The starting design was a 79-residue minibinder modelled against a glycoside hydrolase family 13 N-terminal domain-containing protein from Pseudomonadota.

Target: MIANRETGEIVLESGTVLSPRTTRSDFLRSPEGAASSMLVRNEPWCSFKFAVQAESLVLAVFFNGESIQAMHLAIVDADSAPWSHEAELRRKEANDRWLLSKGLTPGKTYAWGSVWSGYDPKGGSSSAVLSFSGGS

Starting design: GNEEVKDFFRDLLDDLPEEDVKIEIDGDKLTITITGDLSEEEREEYFILVAFGLFQYNIIRKDIKMVELNFVDDDDDDN

Folding the sequences together gives this model.
């Protein structure tokens, strides 16, 4: 899995490209899209979840019609460890390390959008978001 | 249980009046209905909030797999 911080492109091991230009139709035709599960729907908005097991990562991609809006991600443990606040703080650290290993800085704004990473006390979980802010 | 998942989504949407948010559960599907004259921008913001919330919920809990989100305008008597 390779990220390009200049373009916001993410290339998966299958060759699938997730980027500000990704369309819903192209995503759903990809191996990841075909294996994905819909999370939330309110047409024209929808989101789909899939895993990248080699990265220990779960992702959701968000569309408005054909247009990708954001990618939500989290590092996940394969084991059945119980929820704890400390475990979620470790997940935030893992999310941050993963982003940095891909050349993406948590909290930074780029030409293609922005990167957020955090622990959400309302949700009780840690995750990260790549927002695609409508490049030209 | 059901009350824990409803509490999660009600807290997520706590800037809306309680009477404007209806949460229903059918198995592993949750339906959220938001009532009000929301702009397209506001509807998109609530969609993103709910979608991010479900993703976060699913990191920890697996009892809800999908959310259907509905927006219902207030009745309009302009005939």
């Amino acid at each position: 899995m390779i990220a390009n911080r200049e373009t916001g492109e993410i290339v998966l091991e299958s060759g699938t490209v997730l980027s500000p230009r990704t369309t819903r139709s192209d995503f759903l035709r990809s191996p990841e899209g075909a294996a994905s599960s819909m999370l939330v729907r309110n047409e024209p908005w929808c989101s789909f979840k899939f895993a990248v097991q080699a990265e220990s990562l779960v992702l959701a991609v968000f569309f408005n019609g054909e247009s990708i809006q954001a990618m939500h991600l989290a590092i996940v443990d394969a084991d059945s460890a119980p929820w704890s606040h400390e475990a979620e703080l470790r997940r935030k650290e893992a999310n941050d390390r993963w982003l940095l290993s891909k050349g993406l800085t948590p909290g930074k704004t780029y030409a293609w959008g922005s990167v957020w990473s955090g622990y959400d006390p309302k949700g009780g979980s840690s995750s990260a978001v790549l927002s695609f802010s409508g490049g030209s | 249980g059901n009350e824990e998942v409803k509490d999660f989504f009600r807290d997520l949407l706590d800037d809306l009046p309680e009477e404007d948010v209806k949460i229903e559960i059918d198995g592993d599907k949750l339906t959220i209905t938001i009532t009000g004259d929301l702009s397209e921008e506001e509807r998109e913001e609530y969609f993103i909030l709910v979608a991010f919330g479900l993703f976060q919920y699913n990191i920890i809990r697996k009892d809800i797999k999908m959310v259907e989100l509905n927006f219902v305008d207030d009745d309009d008597d302009d005939n």

The binder's second helix lay across a target sheet, with binder F47 near target W45 and binder F55 among target V58, A60, H72 and A74. Its third strand paired with the target backbone at L39 and R41, and its first helix reached the target loop at K122 and G123. All structures and binding changes were computed, and none was measured in the laboratory. Each mutant carried swaps in the binder and was compared with the baseline, the best design up to that point.

## Mutant 1: N58→K + I60→T

In the second helix, N58 grazed target L39 and K49, while I60 rested on target W83. Predicted affinity fell. K58 packed against L39 and K49, bringing two positive charges together, and T60 only brushed W83, E88 and R91. Repulsion, poorer packing or both may have been responsible.

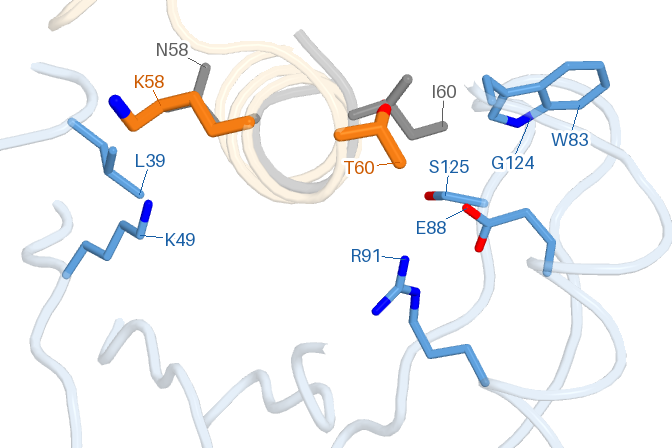
N58→K + I60→T near target K49 and W83, with old side chains gray, new ones orange and target residues blue. Only one of the repeated predictions is pictured each time, with dashes for its possible hydrogen bonds; the description keeps to bonds found in a majority of the models.

## Mutant 2: A51→D

A51, midway along that helix, touched target V40 and F62. The swap was predicted to strengthen binding and entered the baseline. D51 kept the V40 contact and hydrogen-bonded to target S47 and H72, suggesting that the small alanine had left polar partners unused.

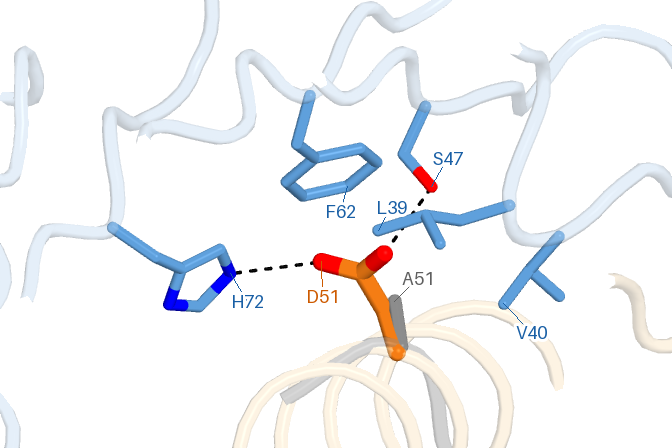
A51→D beside target V40, S47 and H72.

## Mutant 3: F52→V + F71→Q

Helical F52 lay against target H72, W116, D120 and V129, and F71, in the third strand, against target N42. A large predicted loss followed. V52 reached only H72, while Q71 hydrogen-bonded to N42. Binder D51 also lost its packing on target V40, and binder Q56 its hydrogen bonds to target S125. The helix may have shifted, but neither swap could be blamed individually.

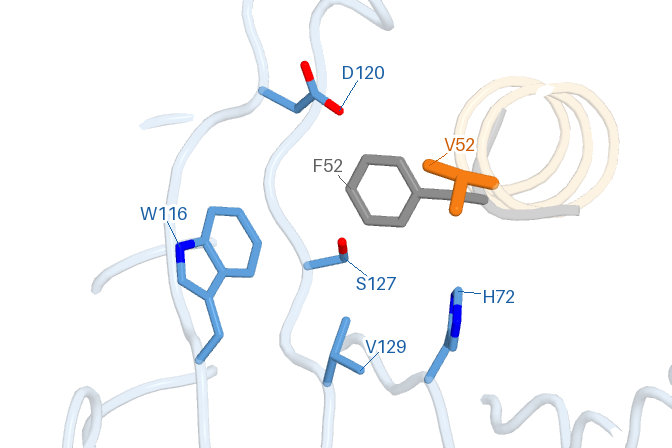
F52→V near target H72, W116, D120 and V129.

## Mutant 4: N58→Q + I60→Y

N58 now hydrogen-bonded to target K49, and I60 still leaned on target W83. Predicted affinity rose, and both swaps were carried forward. Q58 preserved the K49 bond. Y60 packed against target P82, W83 and E88 and hydrogen-bonded to E88 and R91, plausibly because its ring and hydroxyl suited this partly aromatic, partly charged patch. The gain came although binder D51 lost its bond to target H72.

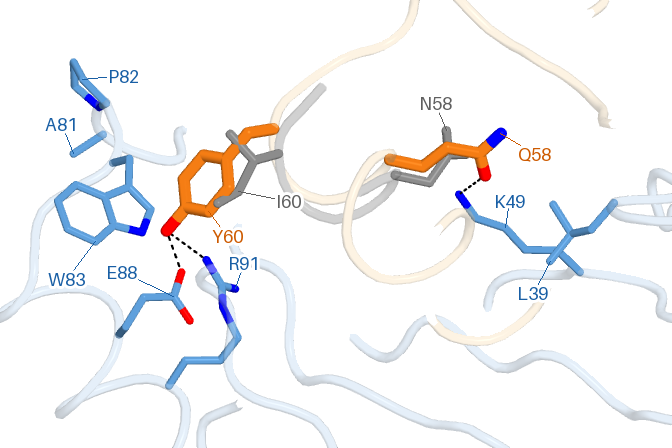
N58→Q + I60→Y near target K49, W83, E88 and R91.

## Mutant 5: F55→S + Y60→R

F55 nestled among target V58, L59, A60, H72, L73 and A74, while Y60 occupied the patch around target W83. Predicted affinity fell sharply, and the binder could not be placed reliably. Serine would leave the largely nonpolar F55 site unfilled, and arginine would bring positive charge near target R91, but these remained untested explanations.

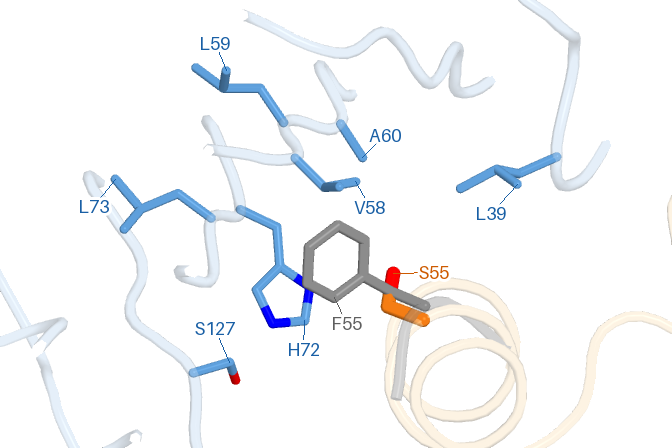
F55→S laid onto the earlier design's pose, near target V58, A60 and H72.

## Mutant 6: F55→N + Y60→L

The same two aromatic residues, facing target A60 and W83 respectively, were replaced. This pair was predicted to weaken binding greatly and yielded no trustworthy binding geometry. Asparagine is a poor match for a nonpolar surface, and leucine cannot reproduce the tyrosine's hydrogen bonds. Their separate contributions were unresolved.

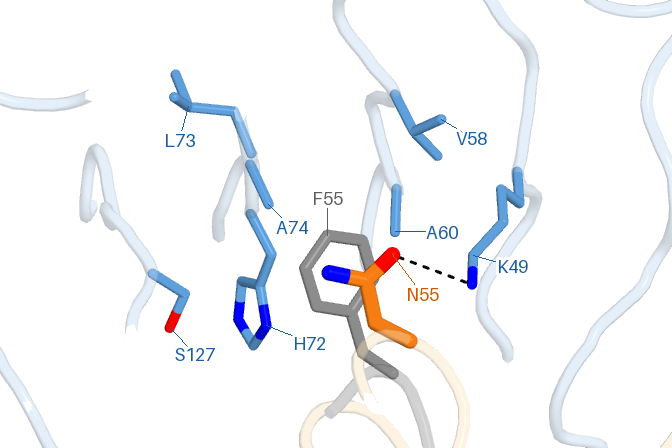
F55→N among target V58, A60, H72 and A74.

## Mutant 7: E44→T + I59→Q

Toward opposite ends of the second helix, E44 packed against target W45 and I59 against target R91. The result was a predicted loss. T44 scarcely reached W45, which also lost contact with binder E40, and Q59 only skimmed target V58, A74, R91 and S125. Looser packing at either end could account for it.

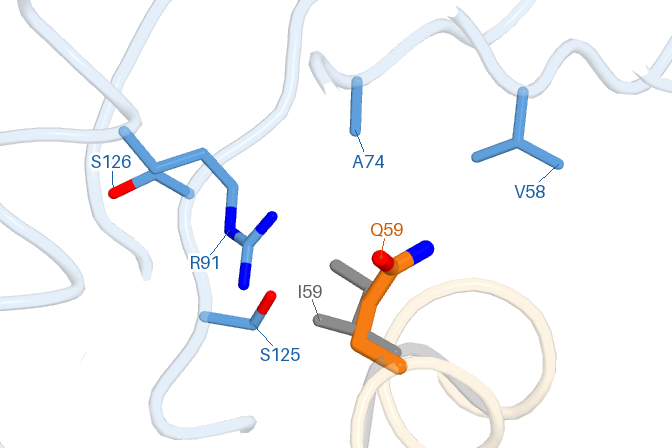
I59→Q near target V58, A74, R91 and S125.

## Mutant 8: D11→V

D11, in the first helix, made only glancing contact with target K122. Predicted affinity was essentially unchanged, and the baseline stood. V11 was just as peripheral, suggesting that a negative charge here contributed little.

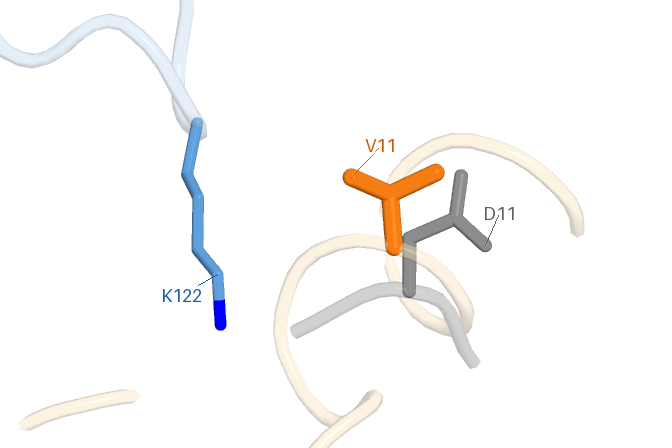
D11→V beside target K122.

## Mutant 9: L69→F

L69, in the third strand, hydrogen-bonded through its backbone to target R41 and N42. The swap was predicted to weaken binding. F69 retained those bonds and added packing on N42, but binder V50 lost contact with target V40. The bulkier ring may have disturbed the neighboring helix.

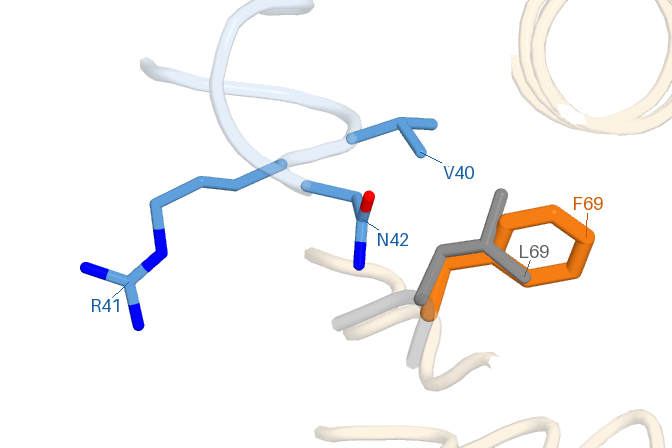
L69→F near target V40, R41 and N42.

## Mutant 10: E44→D + I48→Q

E44 and I48, a helical turn apart, rested on target W45 and F62 respectively. Predicted affinity fell. D44 still packed on W45 and added a hydrogen bond to it, and Q48 still met F62, so the contacts offered no clear explanation. A polar amide may simply have been a poorer partner for the phenyl ring.

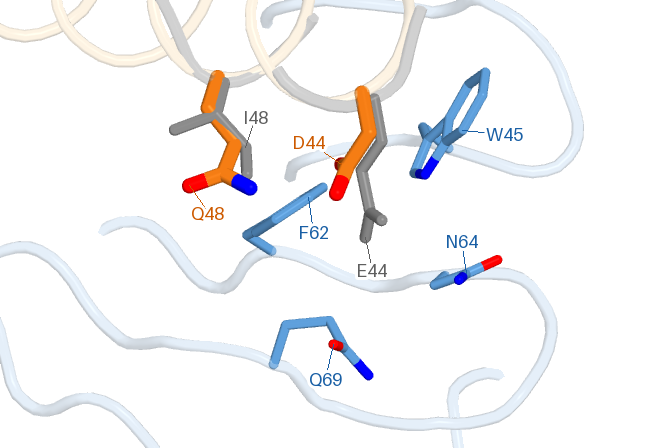
E44→D + I48→Q beside target W45 and F62.

## Mutant 11: F8→D + F52→N

F8, in the first helix, touched target G123, and F52 covered target H72, W116, D120 and V129. Predicted affinity held about level, and neither swap was kept. D8 had no consistent partner, while N52 stayed against H72 and hydrogen-bonded to target S127. Binder Q56 gained a bond to the backbone of target S126. Neither ring appeared essential, perhaps because polar contacts compensated.

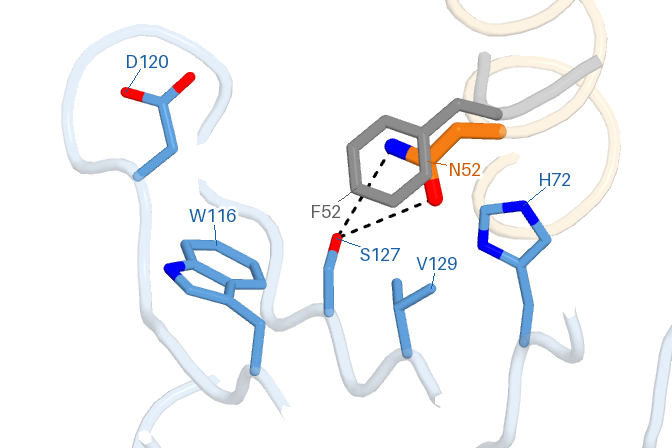
F52→N near target H72, W116 and S127.

## Mutant 12: Y60→I

Y60 packed on target P82, W83 and E88 and hydrogen-bonded to E88 and R91. Restoring the original isoleucine alone gave a predicted loss. I60 retained only W83, and contacts regained by binder F55, Q56 and I59 did not make up the difference. This isolated a benefit of the tyrosine, probably from its wider packing and its hydroxyl.

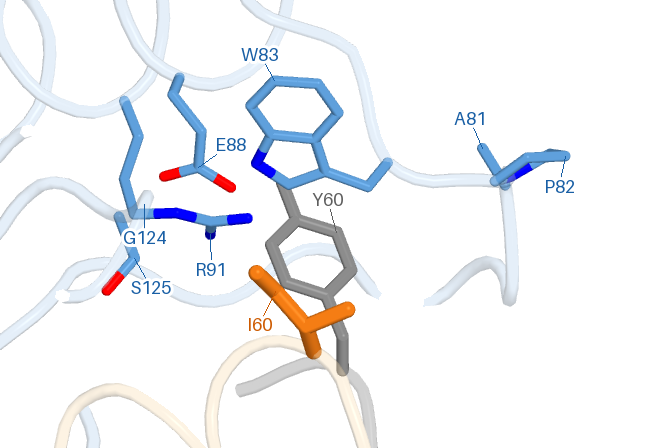
Y60→I near target P82, W83, E88 and R91.

## Mutant 13: F8→Y + E44→Y

F8 lay against target G123, and E44 against target W45. There was no appreciable predicted change, so the baseline was retained. Y8 made no lasting contact, whereas Y44 spanned target W45 and F62. Position 44 evidently did not require a charge, although the added aromatic packing brought no net benefit in this pair.

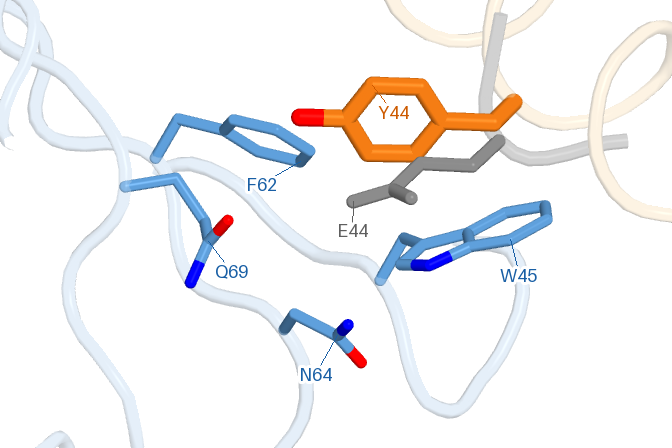
E44→Y beside target W45 and F62.

## Mutant 14: E68→D

E68, in the third strand, lay just within reach of target R41. Predicted affinity stayed much the same, and the swap was not adopted. D68 formed a salt bridge with R41, but binder K29 also came near that arginine and binder F52 lost target W116. These changes may have offset one another.

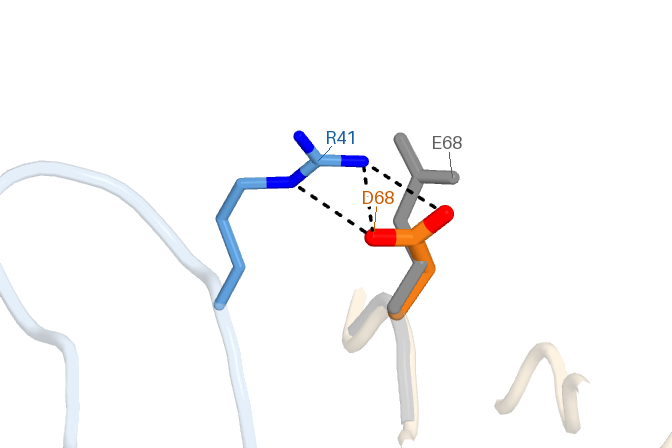
E68→D beside target R41.

## Mutant 15: V50→N + L54→R

On successive turns of the second helix, V50 touched target V40, and L54 touched target L39 and V40. The predicted loss was large, and no dependable pose emerged. Polar and charged side chains probably suited this hydrophobic ridge poorly, and arginine might also have been repelled by target K49.

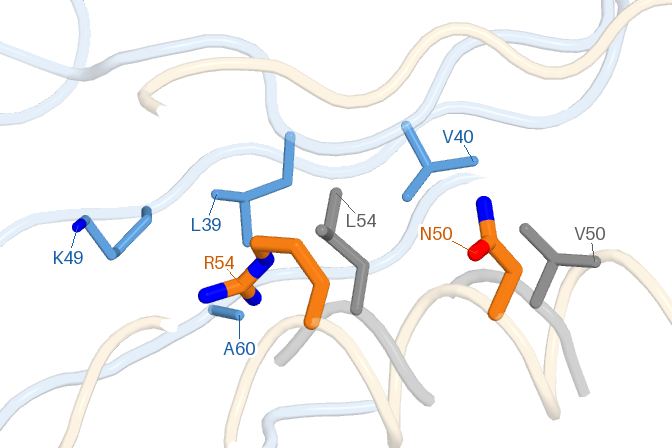
V50→N + L54→R near target L39, V40 and K49.

## Mutant 16: F52→T + F71→Q

F52 contacted target H72, W116, D120 and V129, and F71 contacted target N42. The pair produced a predicted gain and became the baseline. T52 touched only H72, Q71 lightly brushed target N42 and W45, and binder L69 traded its hydrogen bond to N42 for packing. These contacts did not explain the gain. The contrast with mutant 3 might reflect threonine being more polar than the similarly shaped valine, but the baselines also differed at positions 58 and 60.

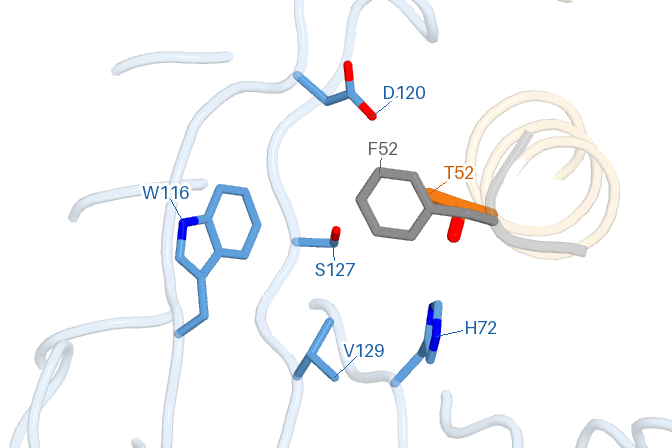
F52→T near target H72, W116, D120 and V129.

## The resulting design and the target's preferences

Mutant 16 was the best design overall, carrying A51→D + F52→T + N58→Q + Y at position 60 (I60→Y) + F71→Q. Its interface was modelled with confidence, and its predicted affinity was far above that of the start.

Final design: GNEEVKDFFRDLLDDLPEEDVKIEIDGDKLTITITGDLSEEEREEYFILVDTGLFQYQIYRKDIKMVELNQVDDDDDDN

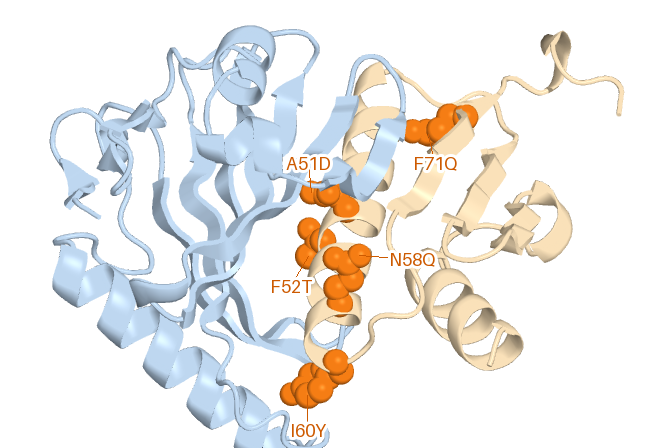
The final complex, with the target pale blue, the binder pale orange and side chains that differ from the start as orange spheres.

The predictions favored a second helix with a hydrophobic center: binder V50 and L54 over target L39 and V40, and binder F55 among target V58, A60, H72 and A74. Polar replacements there accompanied large predicted losses, though always in paired swaps. The clearest individual preferences were for aspartate at binder position 51, bonding to target S47, and tyrosine at 60, bridging target W83, E88 and R91. Position 52 could take a small polar residue, and a neutral amide at 58 provided a partner for target K49.

Binder F47 and the strand pairing through binder V67 and L69 persisted from start to finish, whereas positions 8, 11 and 68 appeared tolerant. The predictions argued against phenylalanine at 69 and, less directly, against lysine at 58, shorter side chains at 44 and glutamine in place of I48 or I59.